Shaping a nanobody against a fungal ArfGap protein

The target is an ArfGap-domain-containing protein from Agaricomycetes, possibly a single domain of it: MALNKITIERNQKILLDLVAQPGNDVCADCKVKNPRWASHSLGIFICVSCASVHRKIGTHVTKVKSLTMDSWTKEQTENMKNNGNIKSNLFYNPNETRHPPPP

The starting binder is a nanobody: QVQLVESGGGLVQAGGSLRLSCAASGSVLAIINGGWYRQAPGKQRELVATIRIAGSADYADSVKGRFTISRDNAKNTVYLQMNSLKPEDTAVYYCRHGVVGSSGRGPYWGQGTQVTVSS

Predicted starting complex, target first:
Amino acid sequence: MALNKITIERNQKILLDLVAQPGNDVCADCKVKNPRWASHSLGIFICVSCASVHRKIGTHVTKVKSLTMDSWTKEQTENMKNNGNIKSNLFYNPNETRHPPPP
Amino acid sequence: QVQLVESGGGLVQAGGSLRLSCAASGSVLAIINGGWYRQAPGKQRELVATIRIAGSADYADSVKGRFTISRDNAKNTVYLQMNSLKPEDTAVYYCRHGVVGSSGRGPYWGQGTQVTVSS
Repeated sequence: MALNKITIERNQKILLDLVAQPGNDVCADCKVKNPRWASHSLGIFICVSCASVHRKIGTHVTKVKSLTMDSWTKEQTENMKNNGNIKSNLFYNPNETRHPPPP
Repeated sequence: QVQLVESGGGLVQAGGSLRLSCAASGSVLAIINGGWYRQAPGKQRELVATIRIAGSADYADSVKGRFTISRDNAKNTVYLQMNSLKPEDTAVYYCRHGVVGSSGRGPYWGQGTQVTVSS
């Protein structure tokens, strides 16, 4: 029991440190400051309003948790460490300084 | 495998309107980010509008108030409503979507659709 609480609090601290980093400190979807939710499957930090929309889309696309009200596994926490808003946005948002893609 | 299919381009007089569509077909579960880009002859390609999975949109300054990006998730389609068109809007318009599919994910591009605005 105490080990479970320590693990939950450690993972929460990691997530709160991550969300404060540049790029993560605004909602990946709507850009409002200080997001308190995340999609651990997409690797992005999002606000409560966008998290509500993600839930309507379904867990086959996006799996959301609150940074403070939900318990995070080590695997979910590590996925946020390895991704984040900047990396995920680069993957999905194009760099428009390149030539148009071929057909 | 995912393909993006653009439609709705054409010739229109200044002041007119066009609606571009970009449907994602194949093994598509969702469009994470939708986007429209354009490239006029002799110019670099520029971002026109983007729309996130939750519906938030961003626009280039040159099109704000005239263009509206929207999405229909049931059809896996992103639209660009272009009103009050100007000759400066003449370009090839490309869609680019960040997509999650059942057989893969990634950014995908359409082949482009010509928009020509005459004076």

Residues are numbered sequentially along each chain, not by an antibody scheme. Nothing here is measured; every structure and outcome is a computed prediction.

The binder's CDR1 and CDR2 loops cover a patch that includes target Asp29, Ile57, His60 and Val61. CDR3, parts of CDR1 and the framework meet the stretch from target Phe91 to Pro101. The starting binder is the first running best.

Q: Is predicted binding stronger or weaker with binder mutations Asn33 to Leu and Ile53 to Leu?

A: Neither; it is about equal, so both are dropped. In CDR1, binder Leu33 keeps target Tyr92 but loses Asn93. In CDR2, Leu53 rests against target His54 and Ile57, as the similarly greasy isoleucine does.

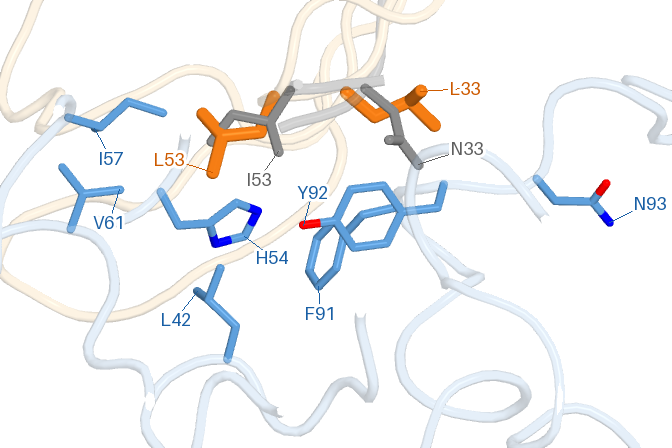
Binder Ile53 to Leu and Asn33 to Leu, old side chains gray and new ones orange, with target His54, Ile57, Tyr92 and Asn93 in blue. Each close-up shows one of several predicted models, with close polar atoms joined by dashes; only those that persist from model to model count as bonds in the text.

Q: Could Val99 to Phe and Pro107 to Ile, both in CDR3, give the binder a tighter hold?

A: No, the modelled hold stays similar, and neither is kept. Binder Val99 only grazes target Tyr92, and the larger ring finds no steady partner. Ile107 lies against target Phe91 as proline does, apparently an even exchange of nonpolar surface.

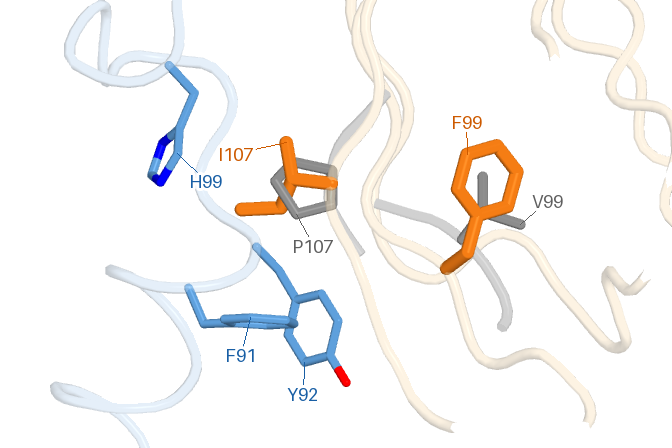
Binder Pro107 to Ile and Val99 to Phe, with target Phe91, Tyr92 and His99.

Q: Would Asn33 to Met and Val100 to Ile make the binder weaker or stronger?

A: Probably neither; the prediction is roughly equal, and the running best stands. Binder Met33 retains asparagine's contacts with target Tyr92 and Asn93. In CDR3, Ile100 adds target Val61 to Leu42 and Tyr92, but merely brushes each.

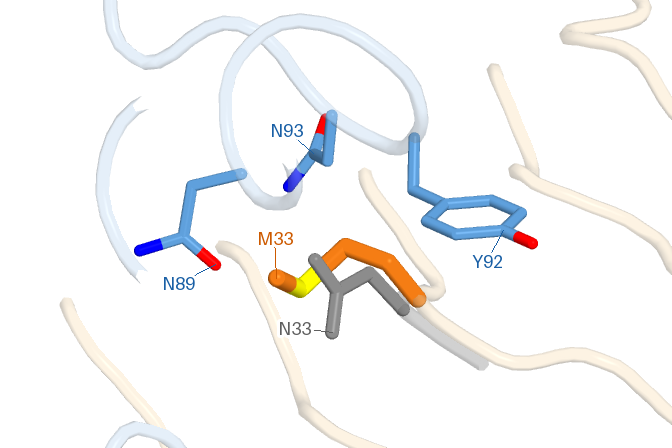
Binder Asn33 to Met, with target Asn89, Tyr92 and Asn93.

Q: Does the binder gain or lose affinity with Arg96 to Glu, Arg105 to Ser and Pro107 to Ser?

A: It gains predicted affinity, and all three CDR3 mutations enter the running best. Binder residue 96 stays against target Pro94, trading a hydrogen bond to the backbone of Asn93 for one from its own backbone to Asn95. Ser105 still touches target Tyr92 but gives up arginine's hydrogen bond there and its contact with Phe91. Ser107 bonds backbone to backbone with target Phe91 and meets Pro94.

The binder also shifts, bringing its Tyr37 against target Asn95 and its Arg52 into a salt bridge with target Glu96. Removing long, positive side chains may permit this seating, though no mutation can be credited alone.

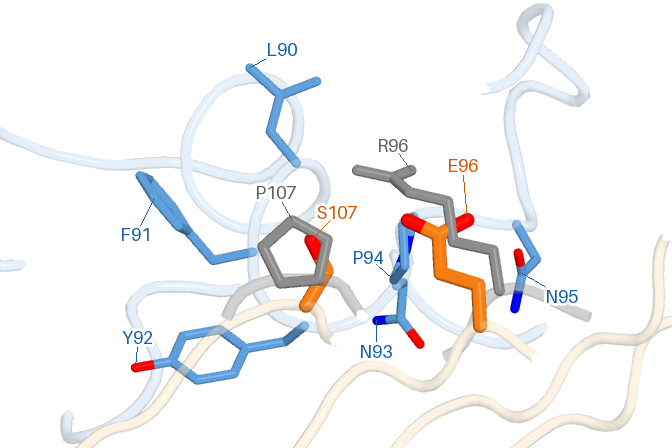
Binder Arg96 to Glu and Pro107 to Ser, with target Phe91, Asn93, Pro94 and Asn95.

Q: How does a binder with Leu29 to Ser, Gly98 to Leu and Val100 to Ser compare with the running best?

A: It is predicted to bind far more weakly and is discarded. Binder Leu29 leans on target His60, which serine only skims, and Ser100 loses valine's contacts with target Val61 and Tyr92. Leu98 reaches target Tyr92, yet binder Glu96 leaves target Pro94. Lost hydrophobic contact and crowding could both contribute.

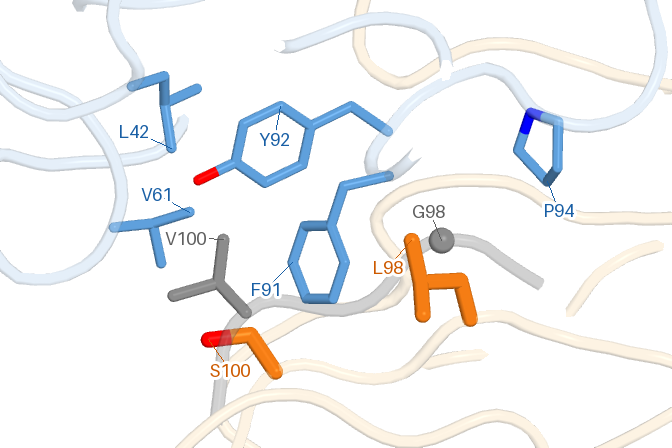
Binder Val100 to Ser and Gly98 to Leu, with target Val61, Tyr92 and Pro94.

Q: Stronger or weaker: which describes the binder with Leu29 to Ser, Asp58 to Glu and Gly98 to Ala?

A: Weaker, by prediction, so none is kept. Binder Ser29 again loosens contact with target His60, while Ala98 meets target Tyr92. Glu58 avoids aspartate's close approach to the like-charged target Glu96, but binder Arg52 loses its salt bridge there, which may outweigh the relief.

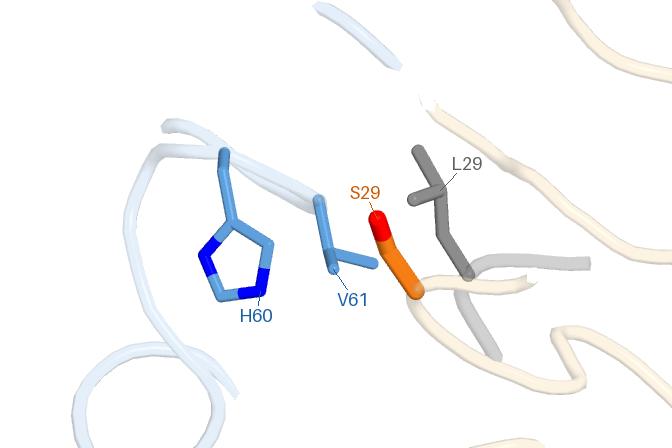
Binder Leu29 to Ser, with target His60 and Val61.

Q: Could Ile32 to Leu and Gly34 to Tyr, both in CDR1, tighten the binder's hold?

A: No, the predicted hold is far looser, and both are dropped. In the running best, binder Ile32 sits against target Tyr92, and the Gly34 backbone hydrogen-bonds to target Asn95. The variant cannot be placed reliably. Such a close backbone approach may leave no room for a ring.

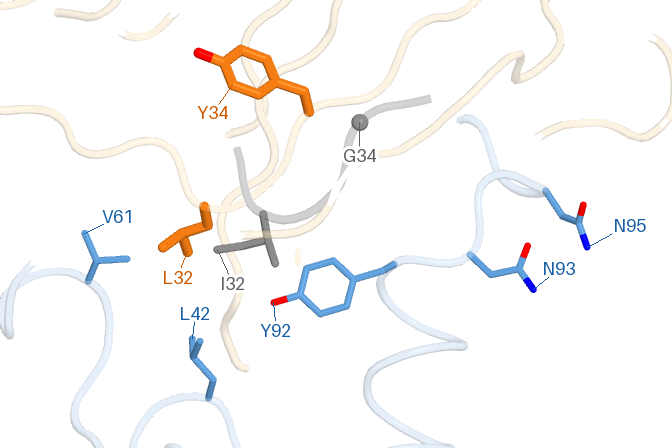
Binder Ile32 to Leu and Gly34 to Tyr, with target Tyr92 and Asn95.

Q: Would Gly98 to Phe and Gly106 to Tyr, both in CDR3, weaken or strengthen the binder?

A: They are expected to weaken it greatly, so the running best stands. Binder Phe98 presses on target Tyr92, which glycine only brushes, and Tyr106 finds no lasting partner. The binder shifts, losing its Arg52 salt bridge and its Tyr37 contact with target Asn95. Added bulk plausibly unseats it.

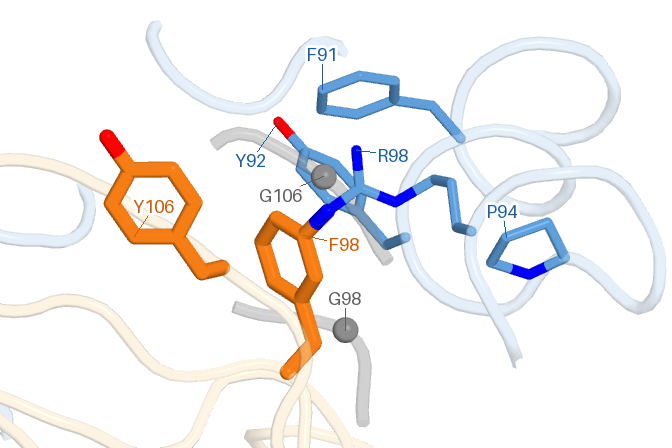
Binder Gly98 to Phe and Gly106 to Tyr, with target Phe91, Tyr92 and Pro94.

Q: Is affinity gained or lost with binder Gly34 to Gln and Ile53 to Arg?

A: Much predicted affinity is lost, and neither is kept. No dependable binding arrangement emerges. Binder Ile53 normally nestles among target Asp29, Val53, His54 and Ile57, a partly hydrophobic patch that may suit arginine poorly. Replacing Gly34 is again a suspect.

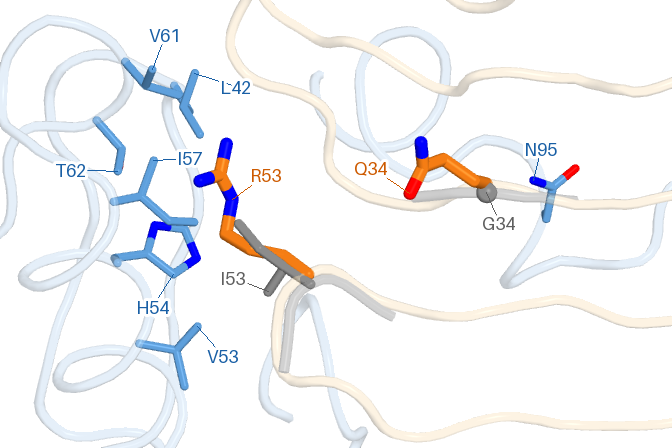
Binder Ile53 to Arg and Gly34 to Gln, overlaid on the earlier design's pose, with target Val53, Ile57 and Asn95.

Q: How does the binder fare with Arg52 to Ile, Ile53 to Val and Gly106 to Tyr?

A: Its computed binding is far weaker, and it is set aside. Its placement is uncertain, so only the old contacts offer clues. Isoleucine cannot reproduce binder Arg52's salt bridge with target Glu96 or its hydrogen bond to the Asp29 backbone, and valine has less reach toward target Ile57.

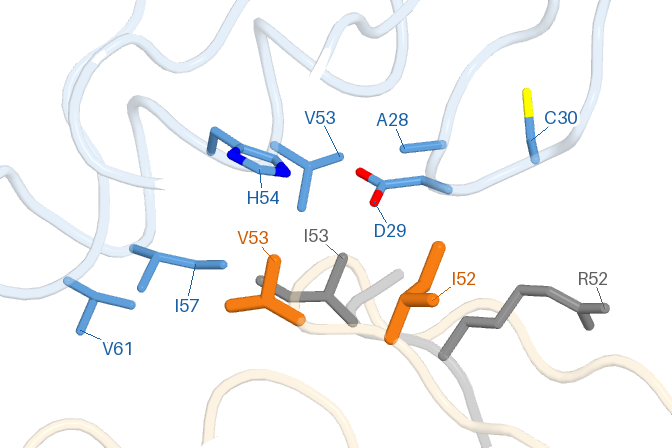
Binder Ile53 to Val and Arg52 to Ile, with target Asp29, Val53 and Ile57.

Q: Is binding stronger or weaker with binder Ala30 to Val, Ile53 to Leu and Ser105 to Asn?

A: Weaker in the prediction, so the running best stays. Binder Val30 touches target Val61, as alanine does. Leu53 loses target Val53 but makes a backbone hydrogen bond to Asp29, and Asn105 hydrogen-bonds to target Tyr92. These contacts do not readily explain the decline.

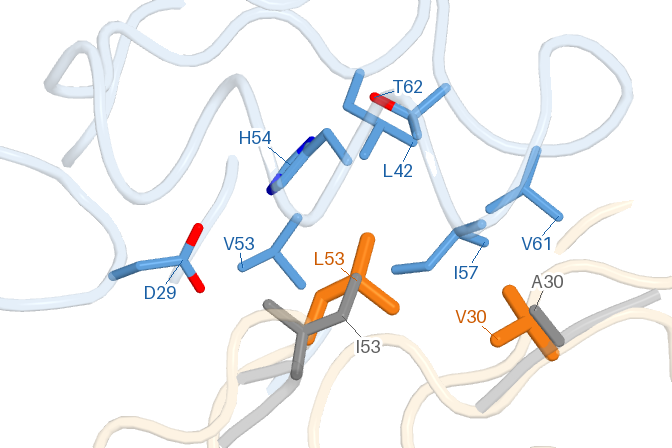
Binder Ile53 to Leu and Ala30 to Val, with target Asp29, Ile57 and Val61.

Q: Could Ala30 to Val and Ser107 to Pro give the binder a tighter hold?

A: Yes, a tighter hold is predicted, and both join the running best. Binder Val30 offers target Val61 more nonpolar surface. The restored Pro107 gives up serine's backbone hydrogen bond but lies against target Phe91 and Pro94, and may stiffen CDR3. Binder Val100 also gains target Leu42. Better hydrophobic fit is plausible, though the two mutations' shares are unknown.

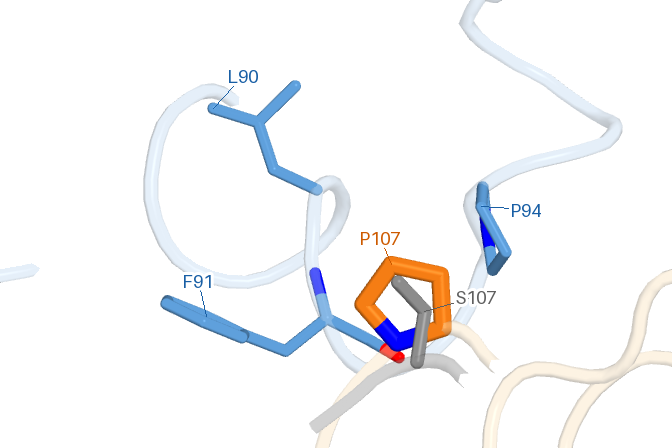
Binder Ser107 to Pro, with target Leu90, Phe91 and Pro94.

Q: Would Val30 to Pro, Gly98 to Asp and Gly106 to Ala leave the binder weaker or stronger?

A: Far weaker, according to the prediction, and none is retained. The variant has no convincing position on the target. Binder Asp98 would put a charge beside the rings of target Phe91, Tyr92 and Pro94, while Pro30 might distort CDR1 near target Val61.

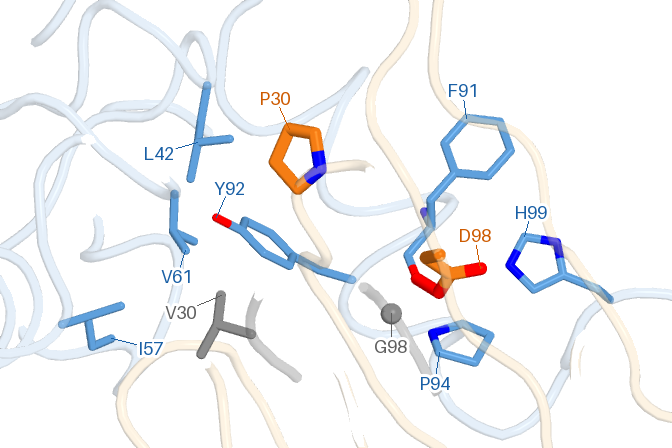
Binder Gly98 to Asp and Val30 to Pro, with target Val61, Phe91 and Tyr92.

Q: Does the binder gain or lose affinity with Glu96 to Tyr and Val100 to Met?

A: Its predicted affinity falls sharply, and both are dropped. Binder Tyr96 keeps target Pro94 but loses His99 and the hydrogen bond to Asn95. Met100 keeps target Leu42 and Val61 but loses Tyr92. Binder Asn33 also loses its bond to the target Asn95 backbone, suggesting that the disturbance spreads.

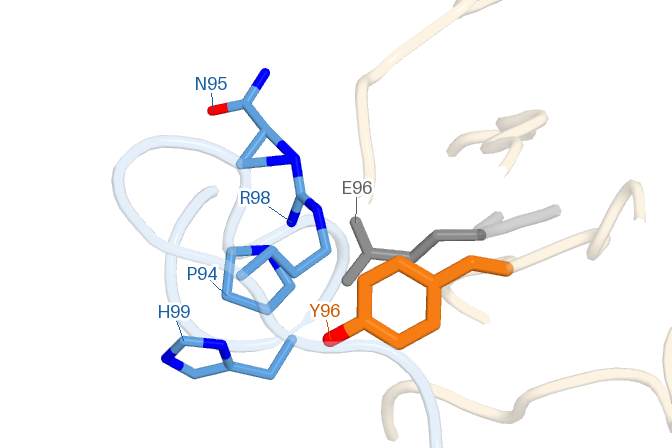
Binder Glu96 to Tyr, with target Pro94, Asn95 and His99.

Q: How does a binder with Gly98 to Met and Gly106 to Phe compare with the running best?

A: It is modelled to bind much more weakly and is discarded. Binder Met98 meets target Pro94, while Phe106 makes no stable contact. The binder moves, and its Asn33 parts from target Asn95. Again, filling out these glycines appears to cost more than it adds.

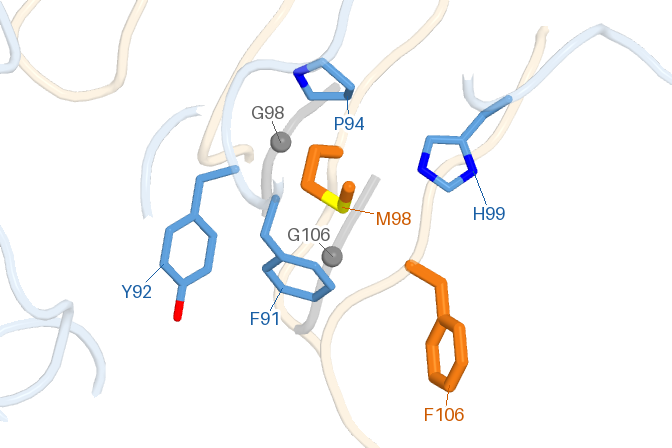
Binder Gly98 to Met and Gly106 to Phe, with target Phe91, Tyr92 and Pro94.

Q: Stronger or weaker: which fits the binder with Asn33 to Thr and Arg52 to Trp?

A: Far weaker, as computed, so neither is kept. In the running best, binder Asn33 hydrogen-bonds to target Asn95 and Glu96; threonine bonds to the Tyr92 backbone instead. Trp52 rests on target Asp29 and Asn89 but cannot form arginine's salt bridge. The binder shifts, and its Gly34 and Tyr37 lose their bonds to target Asn95, so the polar network seems to unravel.

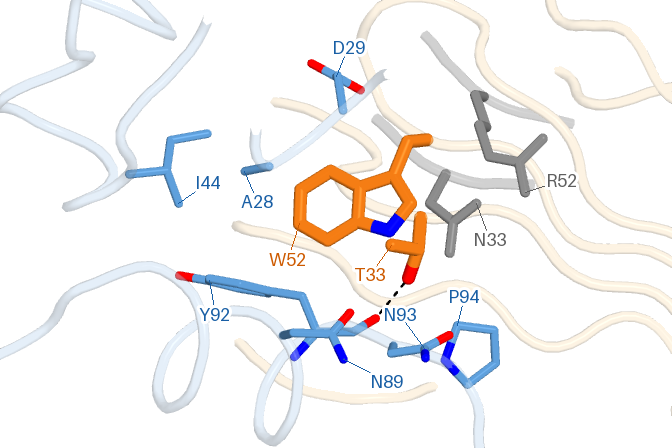
Binder Asn33 to Thr and Arg52 to Trp, with target Asp29, Asn89 and Tyr92.

Q: Could Gly34 to Lys and Gly98 to Ile tighten the binder's hold?

A: No, the expected hold is far looser, and both are dropped. No trustworthy complex emerges. Binder Gly34 lies by target Asn95 and Gly98 by target Pro94, so larger side chains may block the approach.

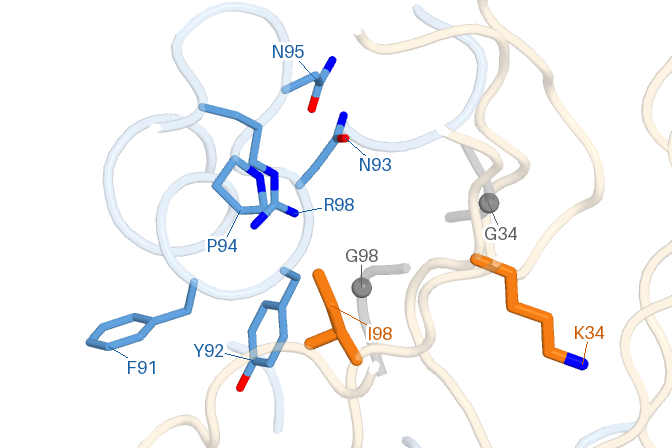
Binder Gly98 to Ile and Gly34 to Lys, with target Tyr92, Pro94 and Asn95.

The overall best design is: QVQLVESGGGLVQAGGSLRLSCAASGSVLVIINGGWYRQAPGKQRELVATIRIAGSADYADSVKGRFTISRDNAKNTVYLQMNSLKPEDTAVYYCEHGVVGSSGSGPYWGQGTQVTVSS

It carries Ala30 to Val, Arg96 to Glu and Arg105 to Ser, with position 107 back to proline. Its predicted binding is far better than the starting binder's, and confidence in the modelled interface is moderate.

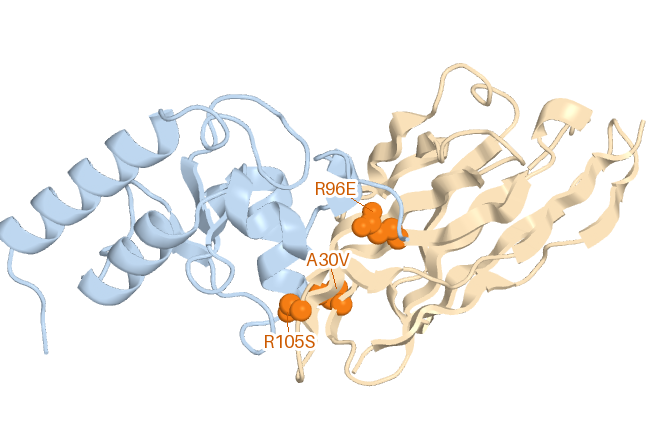
The final complex, with the target pale blue, the binder pale orange and side chains that differ from the start as orange spheres.

The predictions favor a binder with polar partners for target Asn95 and Glu96: Asn33, Tyr37, the backbones of Gly34 and binder Glu96, and a positive Arg52. Around them, they favor moderately sized nonpolar side chains, with binder Leu29, Val30 and Val100 at target Val61, Ile32 at target Tyr92, Ile53 at target Ile57 and Pro107 at target Phe91. Glutamate at binder 96 and serine at 105 are favored together over the original arginines.

The predictions argue against replacing binder Gly34, Gly98 or Gly106, removing the charge at 52, or putting serine at 29. Every variant that does so is predicted to bind more weakly, although each also carries other mutations.